# Nanobody variants against an AraC-type arabinose-binding/dimerisation domain-containing protein

Target, from Enterobacterales: MTTTLSFSFQHRPLVPFAHDYAHGDQEDWHQHDCAQLLHILSGVVRVATPVGYWVVPPGRGVWLPAGTPHALRMTGNVAARTLFIDPLARADLPAGCQIVQITPLLRELIVSSRRWRNAMPPPAATKEFMN

Starting nanobody, numbered sequentially like the target: QVQLVESGGGLVQAGGSLRLSCAASGRTSGINEMGWFRQAPGKEREFVAVVDLIEGYTDYAHSVKGRFTISRDNAKNTVYLQMNSLKPEDTAVYYCAVLKPYGPKLEVHYWGQGTQVTVSS

Structure prediction before any mutation:
């Protein structure tokens, strides 16, 4: 029996993940109900979707809207830092897949969101963005 | 390909403490997260705690938050569960697990054989 741990967005708009991949690693086609910002710190990731391919080098990211099927292939050792985003957390989230620049401000937002994963969210953060 | 060996279980009085250890061996490269689950008699196996081996993030089940602390020693491929203020309802077989990200979820890929923790009243 496969056991899966899912993180709830009820008390937070973002769930951060860190994943370090070896050269040649792959993630098979999958999809999920949350949006994804995949940020690459080192190495290169090829991202396949039904509508195109993106090659994501260090310092860049790719935005994947909620429900987008995608597959990953790693070139070199890849340090990836992902945000999964409740699609209801913000109005006007991008509707299409796109390469994004990871600005210093966005990078700090990604890092600070990781602190919420290991503790109860602050009372202000338990108020849902989706209301 | 990955073997998980738990230790540190036993019998303890309510209010007491135990420290569980789980050492991973075999093909341990690429392990992203390790954690603890538990299963009481007649119940489903439930999440207890998880730690991310890359950034050191932790997360806990609400029933254990504030009493249990998960920690890691990456040099030894080992995680620990410090269990304080134990209650009879903490009685269970505790399983170590290796988890991998799949989208916004963690999937258990390897289980340990479990170690019994019994908390007497």
């Amino acid at each position: 029996m496969t056991t899966t741990l899912s993180f709830s967005f009820q008390h937070r708009p973002l769930v951060p993940f860190a994943h370090d991949y070896a050269h040649g690693d792959q993630e098979d086609w999958h999809q999920h109900d949350c949006a994804q910002l995949l940020h690459i710190l080192s190495g290169v990731v090829r991202v396949a979707t039904p509508v195109g391919y993106w090659v994501v080098p260090p310092g860049r990211g790719v935005w994947l809207p909620a429900g987008t099927p995608h597959a990953l292939r790693m070139t070199g050792n890849v340090a990836a830092r992902t945000l999964f985003i409740d699609p209801l957390a913000r109005a006007d989230l991008p509707a299409g897949c796109q390469i994004v620049q990871i600005t210093p401000l966005l990078r700090e937002l990604i890092v600070s969101s990781r602190r919420w994963r290991n503790a109860m969210p602050p009372p202000a953060a338990t108020k849902e963005f989706m209301n | 390909q990955v073997q998980l060996v738990e230790s540190g279980g036993g019998l303890v009085q309510a209010g007491g403490s135990l420290r569980l250890s789980c050492a991973a061996s075999g093909r341990t490269s690429g392990i992203n997260e390790m954690g603890w689950f538990r299963q009481a008699p007649g119940k489903e196996r439930e999440f207890v705690a998880v730690v991310d081996l890359i950034e050191g993030y932790t997360d806990y089940a609400h029933s254990v938050k504030g009493r249990f602390t998960i920690s890691r020693d990456n040099a030894k491929n080992t995680v620990y569960l410090q269990m304080n203020s134990l209650k009879p309802e903490d009685t269970a077989v505790y399983y170590c697990a290796v988890l991998k990200p799949y989208g916004p979820k963690l999937e258990v890929h390897y289980w340990g054989q479990g170690t019994q923790v019994t908390v007497s009243s």

Every structure and binding effect described here was computed rather than measured.

## CDR3 and the target's N-terminal strand

The first variant changed the nanobody's Pro104 and Lys105 to Gly. Pro104 had rested against target His32, Cys34 and Phe84, and Lys105 against Thr4 and Ser6. With these mutations, predicted affinity fell sharply. The variant could not be placed reliably, perhaps because glycine removed contact surface and loosened the loop.

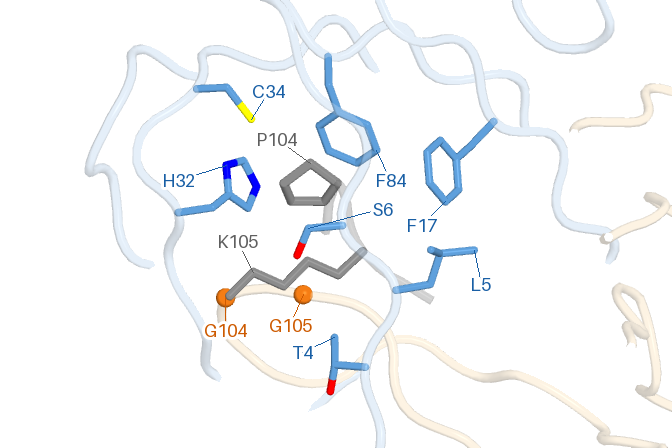
Pro104 and Lys105 to Gly, overlaid on the earlier pose near Thr4, His32 and Phe84, with old side chains gray, new ones orange and target residues blue. Here and below, any dashes link polar atoms that lie close in one sampled model; only those that persist from model to model count as bonds in the text.

Next came Lys105 to Arg and Leu106 to Phe. Leu106 had hydrogen-bonded backbone to backbone with target Leu5 and nestled against Leu5, Phe7 and Phe17. Next to the baseline, still the starting design, the variant was predicted to bind far worse. Its position was uncertain; a ring may have crowded that hydrophobic patch.

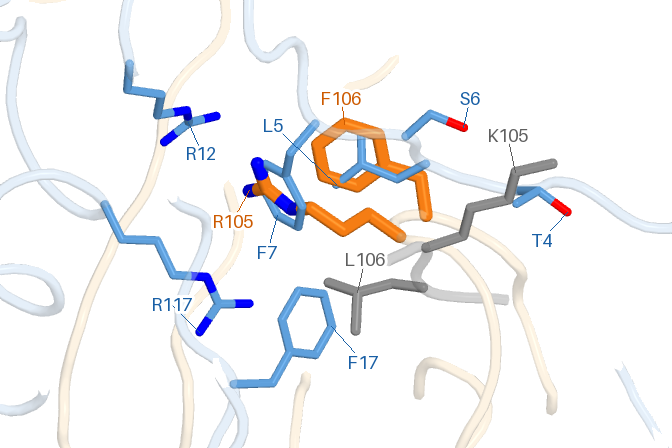
Lys105 to Arg and Leu106 to Phe, overlaid on the earlier pose near target Leu5, Phe7 and Phe17.

## The loops around target residues 17–20 and Arg114

Asn32 to His in CDR1 was paired with Asp52 to Glu in CDR2. Asn32 had grazed target His19 and Asp20, and Asp52 had grazed Ala18. Against the baseline, the pair was predicted to leave a much poorer binder. No dependable pose emerged, which such light contacts did not explain.

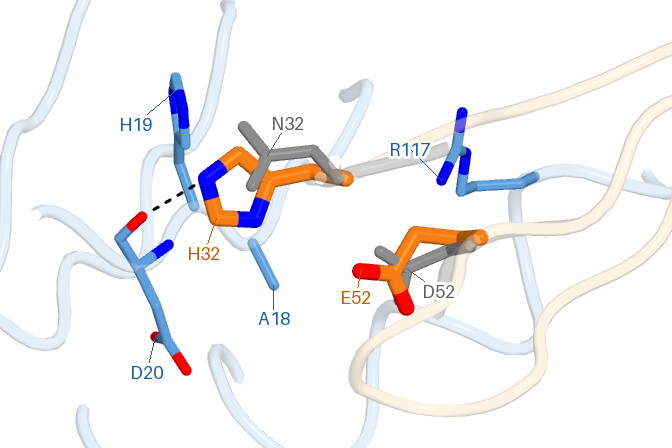
Asn32 to His and Asp52 to Glu near target Ala18, His19 and Asp20.

Tyr57 to His and Gly103 to Ile followed. Tyr57 had leaned on target Arg114, while Gly103 had brushed Phe17, His30, His32 and Phe84. The computed verdict was strongly destabilizing for binding. Placement was unreliable, possibly because a branched side chain did not fit glycine's space.

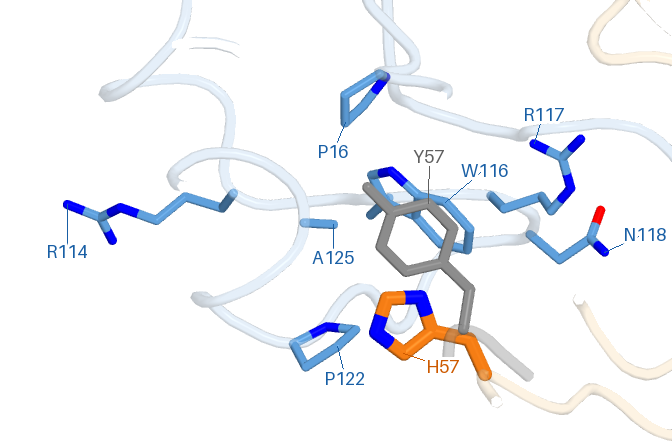
Tyr57 to His near target Arg114 and Arg117.

Asn32 to Gln and Leu106 to Tyr altered the light contact with target His19 and Asp20 and the packing against Leu5, Phe7 and Phe17. According to the model, they likely diminished binding greatly. No pose was trustworthy, and bulk at 106 was again a suspect.

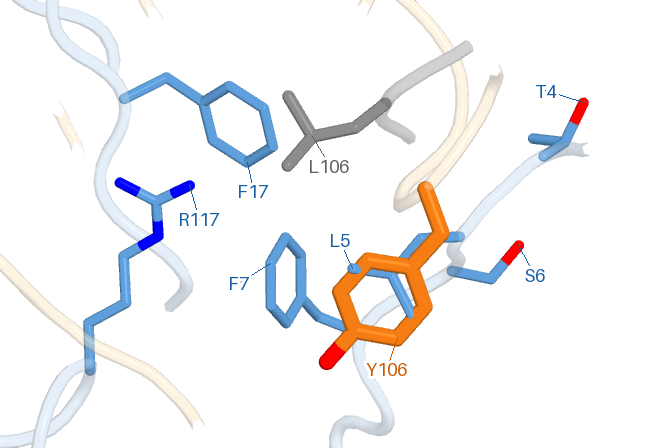
Leu106 to Tyr, overlaid on the earlier pose near target Leu5, Phe7 and Phe17.

## CDR2 and the Arg114–Asn118 helix

Tyr57 to Phe and Thr58 to Ser changed the residues that had lain against target Arg114 and skimmed Asn118, respectively. Swapping them in was predicted to make a stronger binder, and this variant became the baseline. Phe57 touched both Arg114 and Arg117, and the Ser58 backbone hydrogen-bonded to Asn118. Nanobody Asp59 gained a salt bridge to Arg117, Phe47 reached target Pro123, and Val50 reached Leu5. The two trimmed side chains may together have let CDR2 settle closer to the helix.

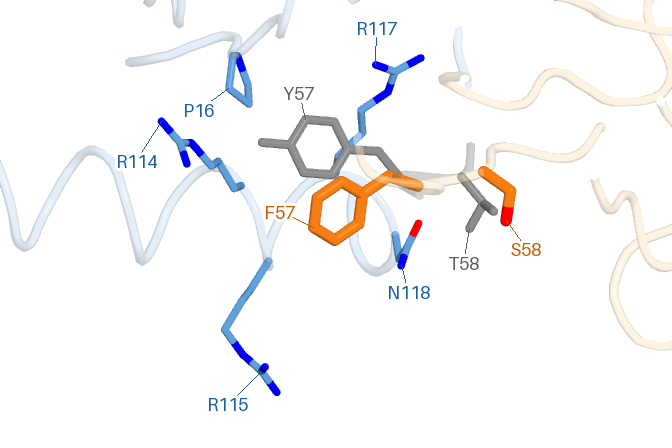
Tyr57 to Phe and Thr58 to Ser near target Arg114, Arg117 and Asn118.

The next variant carried Val50 to Tyr and Asp59 to Glu. Val50 had touched target Leu5; Asp59 had touched Pro123 and salt-bridged Arg117. Predicted affinity fell. Tyr50 contacted Leu5 and Phe7 and hydrogen-bonded to Arg117, and nanobody Pro104 gained a backbone bond with Phe7. However, Glu59 touched only Phe7, nanobody Glu33 also lost its salt bridge to Arg117, and framework Phe37 and Phe47 lost Leu5 and Pro123. The larger side chains apparently displaced more than they added.

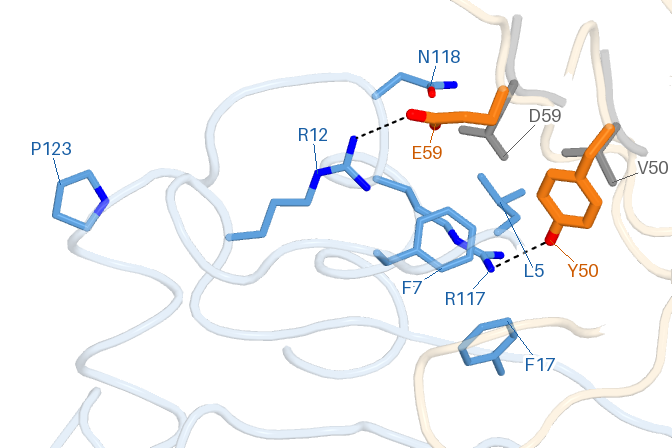
Val50 to Tyr and Asp59 to Glu near target Leu5, Phe7 and Arg117.

## Hydrophobic contacts of CDR3 and CDR2

Pro104 to Gly and Leu106 to Gly removed the side chains facing target His32, Cys34 and Phe84, and Leu5, Phe7 and Phe17. Next to the baseline, this variant was expected to bind worse. It adopted a different pose, with Gly104 brushing target Trp54 and Gly106 making no lasting contact, suggesting that the lost side chains had helped locate the loop.

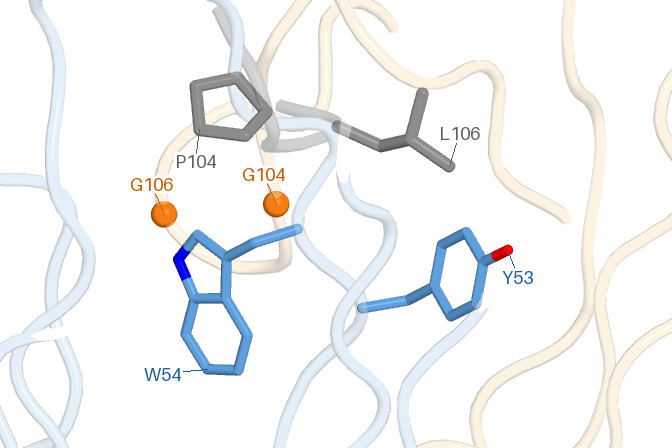
Pro104 and Leu106 to Gly near target Tyr53 and Trp54, with the old binder overlaid on the new pose.

Ile54 to Phe came with Phe57 to Ser. Ile54 had covered target Ala18, His19 and Asp20, and Phe57 had lain against Arg114 and Arg117. The pair was predicted to leave a far poorer binder. The complex was ill defined; crowding at 54 or losing the ring at 57 could have been responsible.

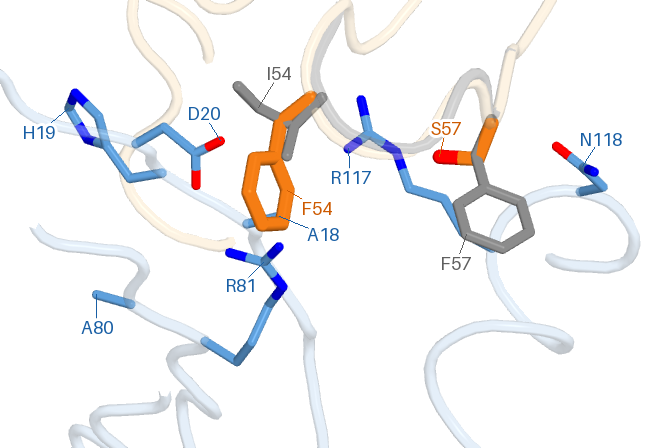
Ile54 to Phe and Phe57 to Ser, overlaid on the earlier pose near target Ala18, His19 and Arg117.

Pro104 to Arg and Val108 to Arg came next. Pro104 had occupied the target's His32, Cys34 and Phe84 patch, while Val108 had touched Thr3 and paired with its backbone. The modelled verdict was heavily destabilizing. No convincing pose appeared, and long, charged side chains probably suited these compact contacts poorly.

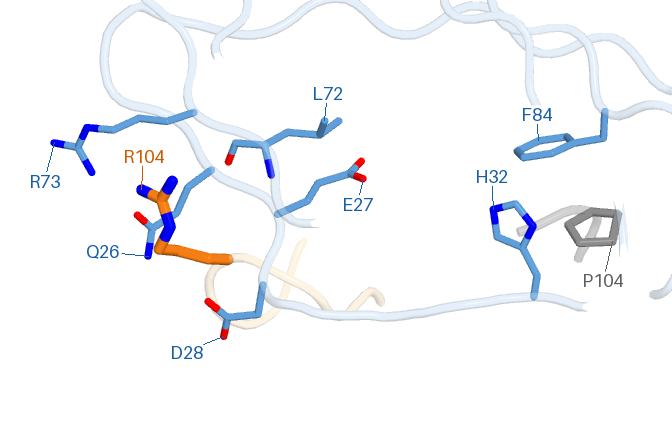
Pro104 to Arg, overlaid on the earlier pose near target His32 and Phe84.

Pro101 to Ser and Gly103 to Gln replaced a proline against target His19 and a glycine skimming Phe17, His32 and Phe84. By the model's account, they likely weakened binding greatly. Docking was uncertain, perhaps because proline and glycine had set the loop's shape.

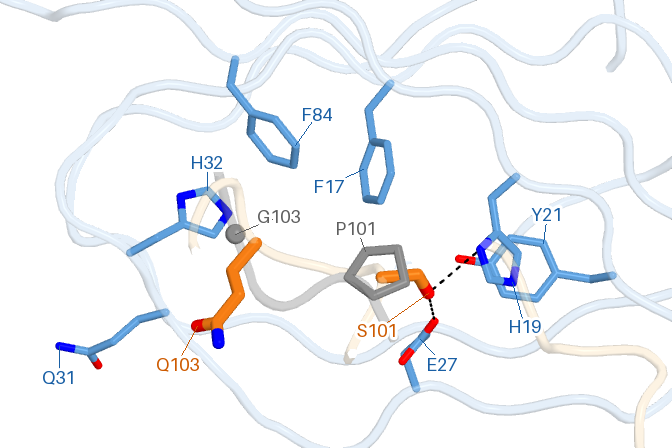
Pro101 to Ser and Gly103 to Gln near target Phe17, His19 and His32.

## CDR1 and neighboring loops

Glu33, salt-bridged to target Arg117, became Leu, while Leu106, against Leu5, Phe7 and Phe17, became Tyr. Swapping these in gave a much weaker predicted binder, with no reliable pose. Leucine could not form the salt bridge, but Tyr106 had also appeared in an earlier loss, so the cause remained ambiguous.

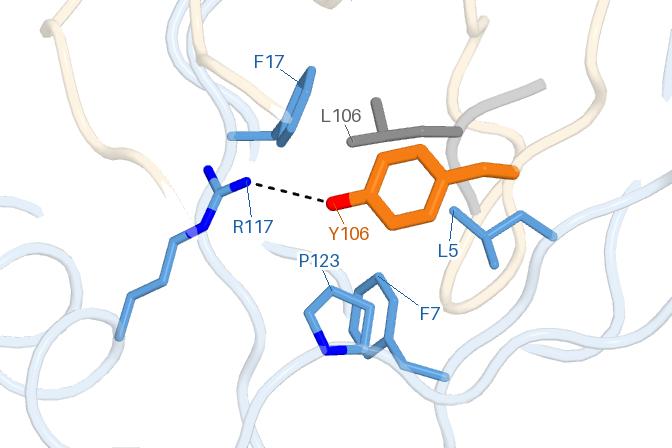
Leu106 to Tyr near target Leu5, Phe7 and Phe17.

Asn32 to His was then combined with Tyr102 to Ile. In this baseline, Asn32 had hydrogen-bonded to target His19 and the Asp20 backbone, and Tyr102 had touched His30. Computed affinity dropped steeply. The pose was unresolved; histidine may not have reproduced the amide's bonding geometry.

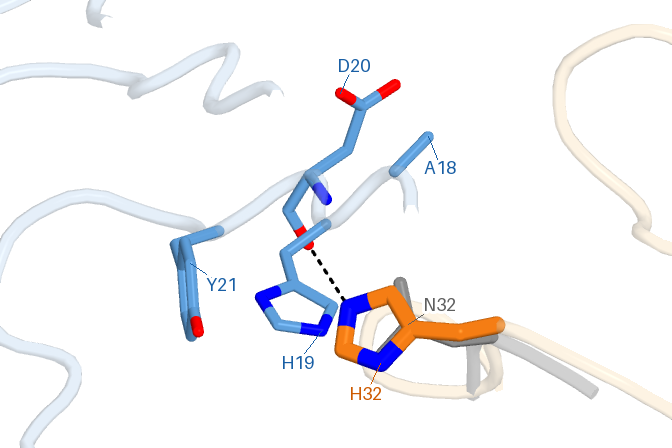
Asn32 to His near target His19 and Asp20.

Asn32 to Ser and Ile54 to Lys both altered contacts with target His19 and Asp20, and Ile54 had also touched Ala18. Next to the baseline, predicted binding was far worse. Placement was doubtful: serine may have been too short, and lysine a poor substitute for branched hydrophobic packing.

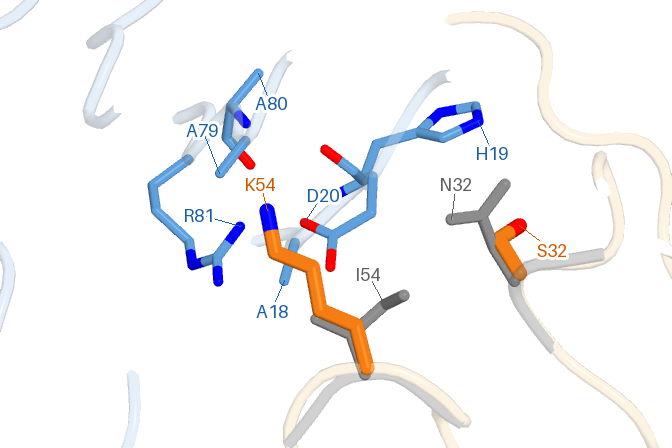
Asn32 to Ser and Ile54 to Lys, overlaid on the earlier pose near target Ala18, His19 and Asp20.

Asn32 to Ser and Pro101 to Asp changed two residues that had touched target His19. They were predicted to leave a much poorer binder, lacking a credible pose. Disturbing both contacts, while adding negative charge in the region of target Asp20, may have been costly.

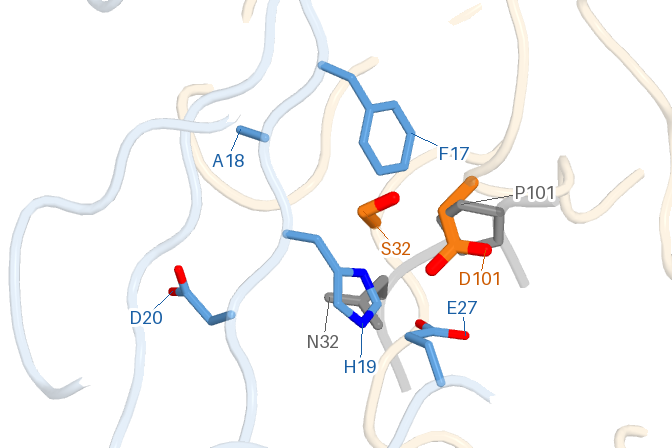
Asn32 to Ser and Pro101 to Asp near target His19 and Asp20.

## Acidic positions in CDR2 and CDR3

Asp59 to Asn was paired with Glu107 to Met. Asp59 had salt-bridged target Arg117 and touched Pro123; Glu107 had lain against Thr2 and Thr4, close to the like-charged Glu128. The computed verdict was stabilizing, and the variant became the baseline. Asn59 hydrogen-bonded to Arg117's side chain and backbone, kept Pro123 and added Phe7. Met107 kept both threonines and reached target Met130, as did nanobody Tyr102, although Glu55 lost its salt bridge to target Arg81. Relieved repulsion and the amide's ability to both donate and accept hydrogen bonds may each have helped.

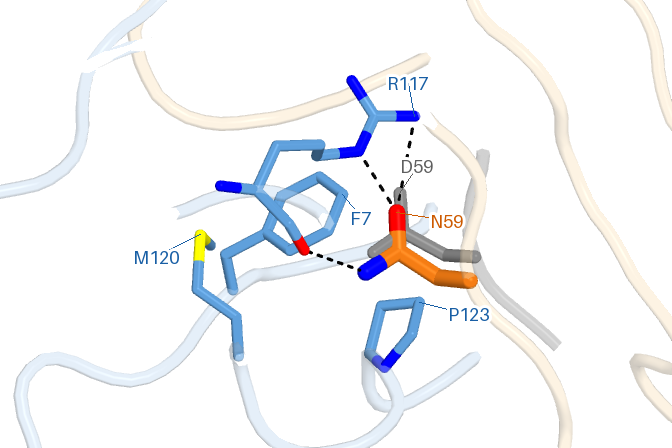
Asp59 to Asn near target Phe7, Arg117 and Pro123.

Asp52 to Asn came with Phe57 to Tyr. Asp52 had salt-bridged target Arg114, and Phe57 had contacted Arg114, Arg115, Arg117 and Asn118. According to the model, the pair likely enhanced binding, and it was carried forward. Both new residues hydrogen-bonded to the target's Ala18 backbone, and Tyr57 still touched Arg117. Nanobody Glu55 regained Arg81 and touched Ala18, while Glu33 traded its Arg117 salt bridge for a hydrogen bond to His19. Ile54 lost its packing against His19, and Asn59 its packing against Arg117. The new donors plausibly outweighed these losses. Tyrosine had been replaced in an earlier gain, so its value may depend on its neighbors.

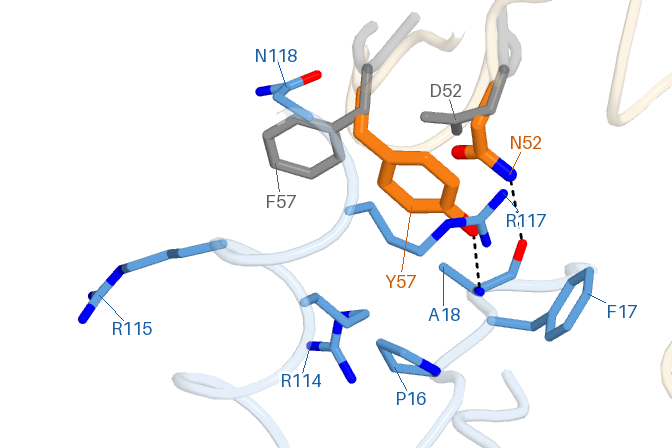
Asp52 to Asn and Phe57 to Tyr near target Ala18, Arg114 and Arg117.

## What the predictions favor

That variant was the best overall, with a confidently modelled interface and far better predicted binding than the start. It carried Asp52 to Asn, Thr58 to Ser, Asp59 to Asn and Glu107 to Met, with Tyr57 restored.

Final nanobody: QVQLVESGGGLVQAGGSLRLSCAASGRTSGINEMGWFRQAPGKEREFVAVVNLIEGYSNYAHSVKGRFTISRDNAKNTVYLQMNSLKPEDTAVYYCAVLKPYGPKLMVHYWGQGTQVTVSS

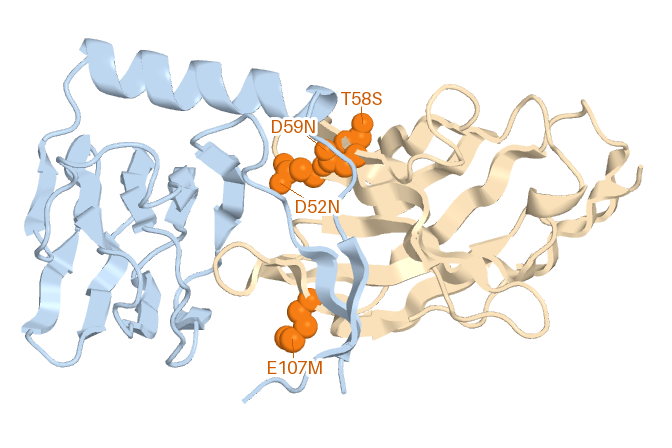
The final complex, with the target pale blue, the binder pale orange and side chains differing from the start as orange spheres.

Mutations always came in pairs, so single-position preferences remained inferences. In CDR3, the predictions favored backbone pairing of residues 106 and 108 with target Leu5 and Thr3, a mid-sized aliphatic Leu106 against Phe7 and Phe17, and compact Pro104 against His32, Cys34 and Phe84. They also favored keeping Pro101 and Gly103, with uncharged Met107 near target Glu128 and Met130.

Around target Ala18 to Asp20, they favored hydrogen bonds from Asn32, Glu33, Asn52 and Tyr57, with hydrophobic packing from Ile54. Along the helix, small Ser58 and neutral Asn59 suited Asn118 and Arg117, while acidic Glu55 paired with Arg81 and Arg114. Nanobody Phe37, Phe47 and Val50 covered target Leu5.

The predictions argued against aromatic rings at 106, glycine or arginine at 104, added bulk at 50, 59 or 103, and replacing Asn32 or Ile54. They did not require every salt bridge: two favored variants exchanged an aspartate for an asparagine that hydrogen-bonded to the target's backbone.